# Fitting a nanobody to the loops of a pentapeptide repeat protein

The site considered here, on a pentapeptide repeat-containing protein from Gemmataceae, poses a problem of mixed chemistry. Its loops interleave arginines and aspartates with leucines and a tryptophan, so a binder must cover nonpolar surface while accommodating both charges and the polar backbone. All structures and binding outcomes described are computed rather than measured.

Target sequence: MEPQNPRLDWRGTDLRGVNLQGVNLESADLRGADLRGVNMSRVNLRYADLRGASIQQANFQNANLYGAKMQGVEAQMTDFRGTDLRQANLAGAYLDGAMMSGPDIAKLLFQEAVRGNEVKEPSAPEYTKAREIER

Starting nanobody: QVQLVESGGGLVQAGGSLRLSCAASGSTSNIYEMGWYRQAPGKQRELVATIIDDEIILYADSVKGRFTISRDNAKNTVYLQMNSLKPEDTAVYYCRHQRRVGDDYEIYWGQGTQVTVSS

Predicted complex (target, then binder):
Amino acid sequence: MEPQNPRLDWRGTDLRGVNLQGVNLESADLRGADLRGVNMSRVNLRYADLRGASIQQANFQNANLYGAKMQGVEAQMTDFRGTDLRQANLAGAYLDGAMMSGPDIAKLLFQEAVRGNEVKEPSAPEYTKAREIER
Amino acid sequence: QVQLVESGGGLVQAGGSLRLSCAASGSTSNIYEMGWYRQAPGKQRELVATIIDDEIILYADSVKGRFTISRDNAKNTVYLQMNSLKPEDTAVYYCRHQRRVGDDYEIYWGQGTQVTVSS
């Protein structure tokens, strides 16, 4: 069933310096938006379109990206810990240094394999291993 | 069709205040986003403040505590009260509405109003 929330169009918009923590952006159009370093923790981005967005170093902890279109997203050093990425399409995404738990990486790889897509694992195991050890 | 007319810009000394208004006319039903964006020379247009679904108000960190967005639905008008203005607030300020039209949406921009803050 299609979402009933209004689509918010922020294509190509500079959103750096906006705190989006916890905001409902379901089905938003964020193609080409500049979200580098933005606090997106707990944001609702279900079914949002993030293709080609710049989200380097953004905080997506505990965000909902269920069903999001994320093809080609620039997500280097992005924090995805606790993020719901089920049904998200990450084909061609740039995930170098991104933070994800091991189980979340496995879920992503399985989900994309079912789609027939190839997704590069985050390439900084030492970063995710050393800095994500919670005591 | 919706037409947006901004007013209230101008030249003000640092520390001063201005109130921007944006009046909408035409087919104004189903508007769900009313916001202010600004663009300084040589910079990308940025979000300043917006109201989404009459529930969610967002501010850029650079204006939080100094700027207040509000609306008067009876007049189809959105306001931006700008206090404690700084030279870095200098920009053309644009009002924007987004409305739902059937299964689609439309975005309308005002022509812009200049705000200049002298030091």
């Amino acid at each position: 069933m299609e979402p009933q929330n209004p689509r918010l169009d922020w294509r190509g918009t500079d959103l750096r310096g906006v705190n989006l923590q916890g905001v409902n952006l379901e089905s938003a159009d964020l193609r080409g938006a500049d979200l580098r370093g933005v606090n997106m923790s707990r944001v609702n981005l279900r079914y949002a379109d993030l293709r080609g967005a710049s989200i380097q170093q953004a905080n997506f902890q505990n965000a909902n990206l269920y069903g999001a279109k994320m093809q080609g997203v620039e997500a280097q050093m992005t924090d995805f810990r606790g993020t719901d990425l089920r049904q998200a399409n990450l084909a061609g995404a740039y995930l170098d240094g991104a933070m994800m738990s091991g189980p979340d990486i496995a879920k992503l790889l399985f989900q994309e394999a079912v789609r027939g897509n190839e997704v590069k694992e985050p390439s900084a195991p030492e970063y995710t291993k050393a800095r994500e050890i919670e005591r | 069709q919706v037409q947006l007319v901004e007013s209230g810009g101008g030249l003000v000394q640092a520390g001063g205040s201005l109130r921007l208004s944006c009046a909408a006319s035409g087919s104004t039903s189903n508007i769900y986003e009313m916001g202010w964006y600004r663009q300084a020379p040589g910079k990308q247009r940025e979000l300043v403040a917006t109201i989404i679904d009459d529930e969610i108000i967002l501010y850029a960190d650079s204006v939080k505590g100094r700027f207040t967005i509000s609306r008067d639905n009876a007049k189809n008008t959105v306001y931006l009260q700008m206090n404690s203005l700084k030279p870095e607030d200098t920009a053309v300020y644009y009002c924007r509405h987004q409305r739902r039209v059937g299964d689609d949406y439309e975005i309308y921009w005002g022509q812009g109003t200049q705000v200049t803050v002298s030091s």

Numbering is sequential along each chain, not by an antibody scheme; residues named here below 30 are the target's, and the rest the binder's. Initially, CDR1 and CDR3 meet target Pro6 to Asp9, while the framework holds Trp10 and the loop beyond. Each design is made from, and compared with, the best so far, called the working design.

## 1. Arg100Tyr

In CDR3, Arg100 rests against target Pro6. Scored against the starting design, the variant is predicted to bind better, and it becomes the working design. Tyr100 contacts Pro6 and Arg7 and hydrogen-bonds to the Arg7 backbone, while Tyr32 gives up that bond and shifts to Leu8. A neutral side chain plausibly suits the neighbourhood of an arginine better than another positive charge.

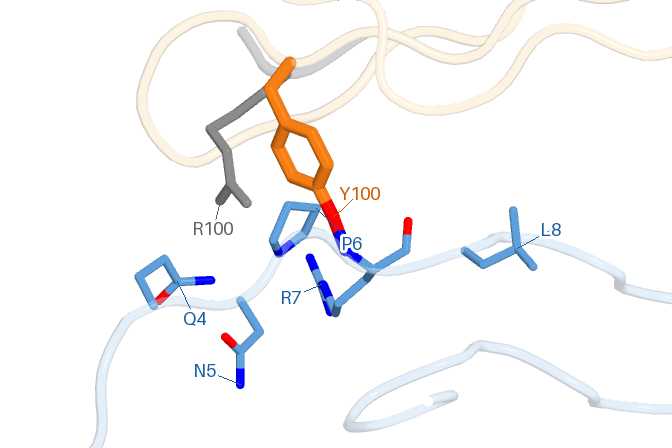
Arg100Tyr beside target Pro6, Arg7 and Leu8, with the old side chain gray, the new one orange and target residues blue. The close-ups each come from a single predicted structure, whose polar contacts are dashed; only those that persist from model to model count as bonds in the text.

## 2. Tyr32His

Consider Tyr32His, at a CDR1 position touching target Pro6 and Leu8. It tends to worsen predicted binding and is not kept. Histidine retains both partners, so the contacts do not explain the loss.

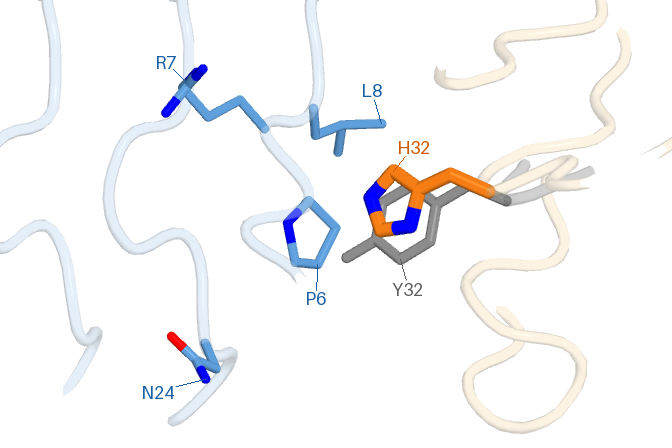
Tyr32His near target Pro6, Arg7 and Leu8.

## 3. Glu33Asp/Ile52Asp

Glu33 in CDR1 lies against target Leu8, and Ile52 in CDR2 against Trp10. The variant is expected to bind far more loosely and is discarded. No reliable complex emerges. Placing a carboxylate beside tryptophan may be costly, although the shortened residue 33 could also contribute.

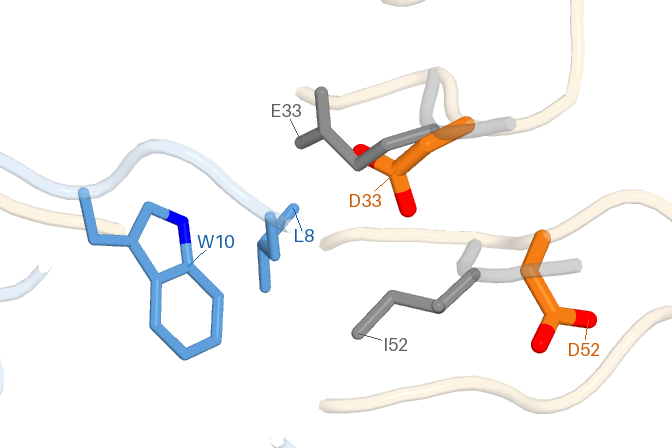
Glu33Asp/Ile52Asp laid onto the earlier pose, with target Leu8 and Trp10.

## 4. Tyr32Leu/Leu58Phe

Tyr32 contacts target Pro6 and Leu8, while Leu58 in CDR2 grazes Trp10, Asn19, Leu20 and Val23. These edits render the binder far less potent in prediction and are dropped. The model cannot place the variant with confidence, leaving lost aromatic surface at 32 and crowding at 58 as untested explanations.

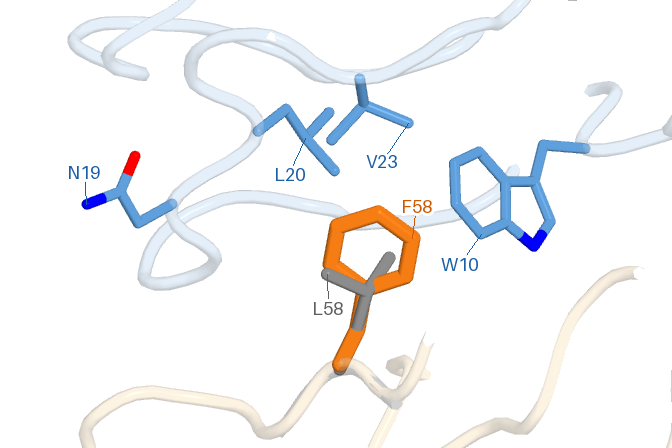
Leu58Phe among target Trp10, Asn19, Leu20 and Val23.

## 5. Ile107Lys

Assessed here is Ile107Lys, at a CDR3 position against target Asp9. Its computed binding is weaker than that of the working design, which stands. Lysine forms a salt bridge with Asp9 but also approaches Arg11, whose repulsion may outweigh the gain in this setting.

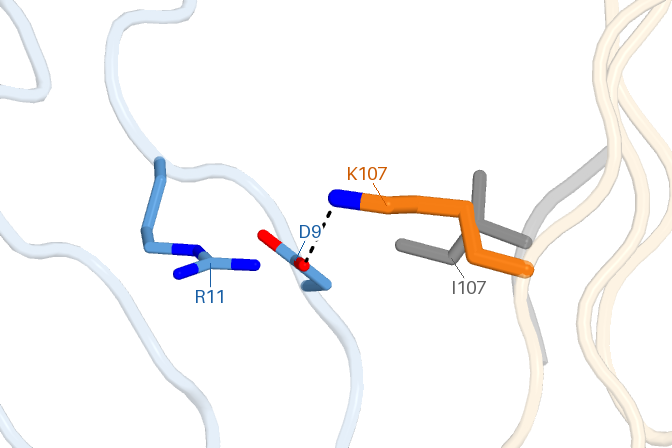
Ile107Lys with target Asp9 and Arg11.

## 6. Tyr32Phe/Ile52Lys/Tyr105Glu/Ile107Thr

Tyr32 meets target Pro6 and Leu8, and Ile52 meets Trp10; in CDR3, Tyr105 and Ile107 touch Asp9, the tyrosine also hydrogen-bonding to it. Modelled binding is judged far worse, and nothing is retained. The binding geometry is uncertain, but a charge beside Trp10 and an acid facing Asp9 are both plausible liabilities.

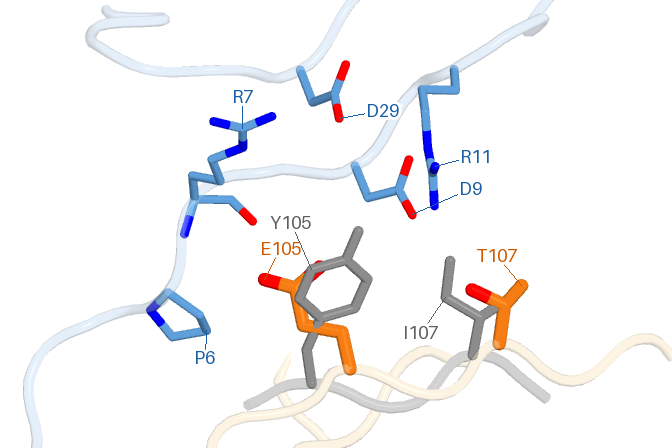
Tyr105Glu/Ile107Thr near target Arg7, Asp9 and Arg11.

## 7. Tyr59Leu/Tyr105Trp

Tyr59 in CDR2 only brushes target Gly17 and Val18, whereas Tyr105 bonds to Asp9. The pair tends to worsen predicted binding and is set aside. Leu59 stays peripheral, and Trp105 leaves Asp9 for Arg7. Losing touch with Asp9 may matter, though neither edit is isolated.

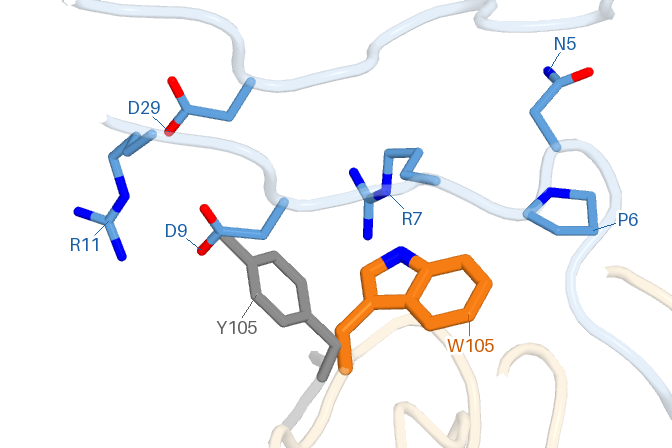
Tyr105Trp near target Arg7 and Asp9.

## 8. Tyr32Ile/Tyr105Phe

These tyrosines cover target Pro6 and Leu8, and Asp9, respectively. The variant is modelled to bind far more loosely and is not adopted. Ile32 shifts to Arg7 and Leu8, while Phe105 touches Pro6 and Asp9 without a hydrogen bond. Either the shift or the uncompensated loss of that bond could be responsible.

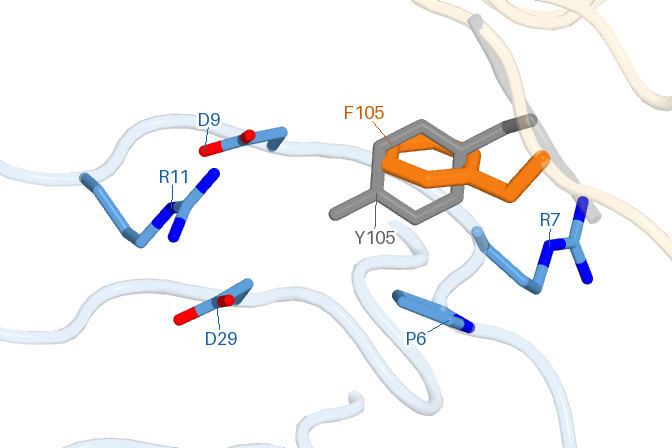
Tyr105Phe near target Pro6 and Asp9.

## 9. Tyr32Leu/Glu33Pro/Thr50Asn/Tyr105Ser

Tyr32 and Glu33 share target Leu8, Tyr32 also reaching Pro6; Thr50 in CDR2 skims Trp10, and Tyr105 bonds to Asp9. The edits render the binder far less potent by prediction and are abandoned. No dependable pose results. Proline may distort CDR1 and serine offers little surface, but the causes cannot be separated.

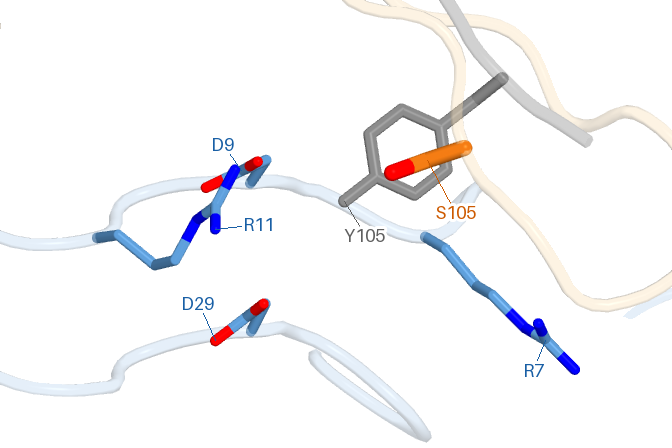
Tyr105Ser near target Arg7, Asp9 and Arg11.

## 10. Ile52Leu/Tyr59Arg

Ile52 lies against target Trp10, and Tyr59 at the fringe near Gly17 and Val18. Predicted binding is stronger than that of the working design, so both edits go forward. Leu52 now meets Leu8, and Arg59 remains marginal. Elsewhere, Tyr100 bonds to the Pro6 backbone and framework Leu47 loses Trp10. Altered nonpolar packing may help, but neither edit can claim the gain alone.

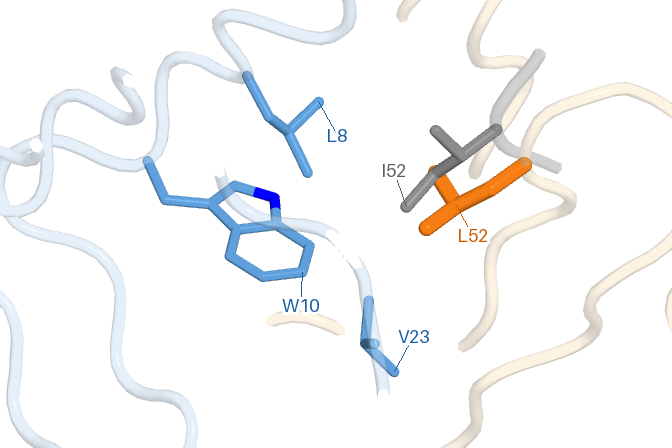
Ile52Leu with target Leu8, Trp10 and Val23.

## 11. Tyr32His/Tyr100Leu

Both tyrosines now touch target Pro6, and Tyr100 bonds to its backbone. Scored against the working design, the variant is predicted to bind worse and is not kept. His32 stays on Pro6, but Leu100 finds no lasting partner, suggesting that nothing here replaces the tyrosine's contribution.

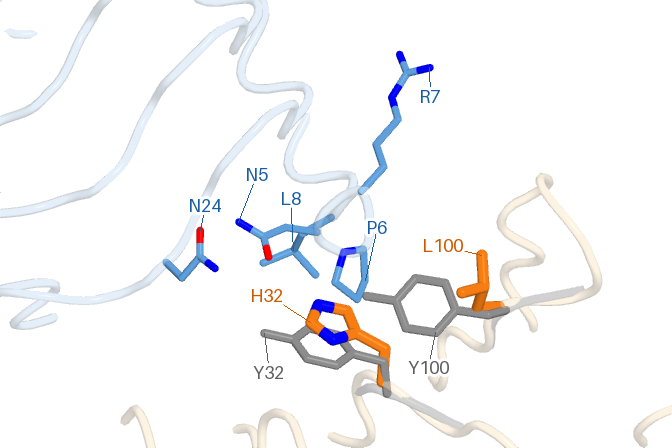
Tyr32His/Tyr100Leu near target Pro6, Arg7 and Leu8.

## 12. Tyr32Leu/Gln98Tyr/Tyr100His/Tyr105Arg

Tyr32 and Tyr100 engage target Pro6, and Tyr105 covers Arg7 and Asp9. Gln98 in CDR3 touches Leu8 and bonds to the backbone of Arg7 and Asp9. The combination tends to worsen computed binding greatly and is discarded. With no trustworthy complex, removal of the glutamine amide and repulsion between Arg105 and target Arg7 remain conjectures.

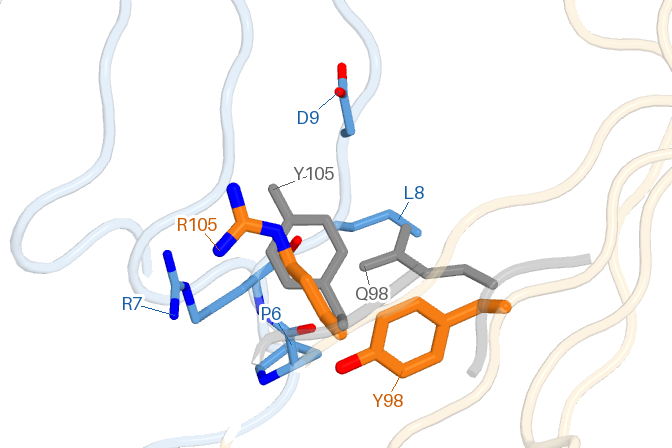
Gln98Tyr/Tyr105Arg laid onto the earlier pose, with target Arg7, Leu8 and Asp9.

## 13. Leu58Gln/Arg96Thr/Gln98His/Asp104Glu

Leu58 now contacts target Trp10 and Leu20. In CDR3, Arg96 and Gln98 bond to the Asp9 backbone, Gln98 also to that of Arg7, and Asp104 grazes Arg7. The variant is expected to bind far more loosely and is dropped. Its placement is unresolved; it may suffer both from disturbed backbone bonds and from polarity on a nonpolar patch.

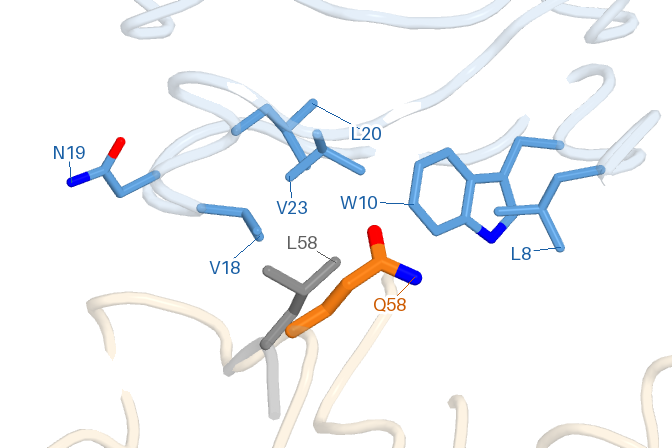
Leu58Gln laid onto the earlier pose, with target Trp10 and Leu20.

## 14. Gln98Met

Gln98 touches target Leu8 and bonds to the backbone on either side. The edit renders the binder far less potent in the model and is not retained. Methionine keeps Leu8 but loses those bonds, and Tyr100 loses its bond to Pro6. Since the side chains are similar in size, the amide is probably what matters.

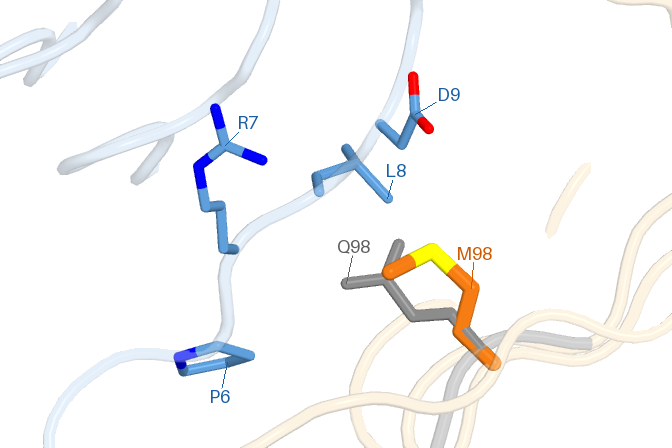
Gln98Met beside target Arg7, Leu8 and Asp9.

## 15. Tyr32His/Tyr100Leu/Tyr105Leu/Ile107Lys

Tyr32 and Tyr100 engage target Pro6, Tyr105 covers Arg7 and Asp9, and Ile107 touches Asp9. Computed binding is stronger than that of the working design, and all four edits go forward.

His32 bonds to the Arg7 backbone and touches Leu8, Leu100 meets Arg7, and Leu105 spans Pro6 to Asp9. Lys107 forms a salt bridge with Asp9, though still near Arg11. Arg96 trades its backbone bond for another salt bridge to Asp9, Gln98 leaves Arg7 and Leu8 to concentrate on Asp9, and the Asp103 backbone bonds to Asn5.

Three of these edits appeared earlier in designs predicted to bind worse. Leu105 may permit a rearrangement that accommodates them, but it is never tested alone.

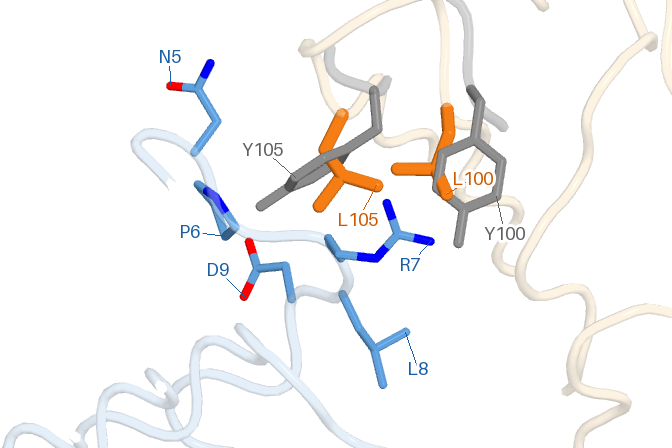
Tyr100Leu/Tyr105Leu along target Pro6, Arg7, Leu8 and Asp9.

## 16. Leu52Glu

Leu52 now only brushes target Leu8 and Val23. Predicted binding of the variant is judged far worse, and leucine stays. No credible complex forms, suggesting that even a lightly engaged position cannot carry charge into these nonpolar surroundings, consistent with the earlier aspartate and lysine variants.

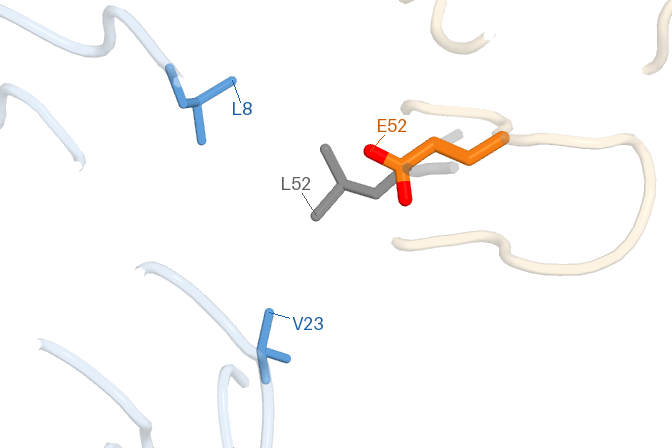
Leu52Glu laid onto the earlier pose, with target Leu8 and Val23.

## What the target asks of a binder

The best overall is design 15, which differs from the start by Tyr32His/Ile52Leu/Tyr59Arg/Arg100Leu/Tyr105Leu/Ile107Lys. It is predicted to bind far better than the start, with a confidently modelled interface.

Final sequence: QVQLVESGGGLVQAGGSLRLSCAASGSTSNIHEMGWYRQAPGKQRELVATILDDEIILRADSVKGRFTISRDNAKNTVYLQMNSLKPEDTAVYYCRHQRLVGDDLEKYWGQGTQVTVSS

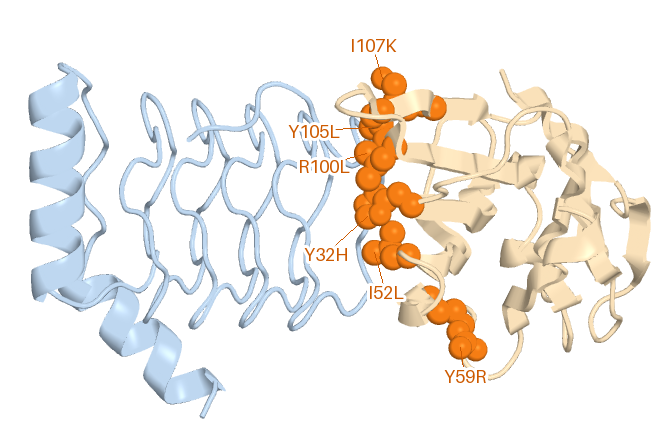
The final complex, with the target pale blue, the binder pale orange and side chains differing from the start as orange spheres.

The predictions favor a glutamine at binder position 98 that bonds to the target's Asp9 backbone, with Arg96 and Lys107 pairing with the Asp9 carboxylate. Along target Pro6 to Asp9, they favor His32, Leu100 and Leu105 together with Lys107, as a set. Positions 52 and 58 appear to suit aliphatic side chains near target Leu8, Trp10 and Leu20. The framework, never edited, carries the remaining interface: Tyr37 bonds to target Trp10, and Gln44, Arg45, Leu47 and Asp61 bond to the backbone from Gly12 to Gly17.

The predictions argue against charge at position 52, against replacing the amide at 98, and against introducing His32 or Lys107 alone.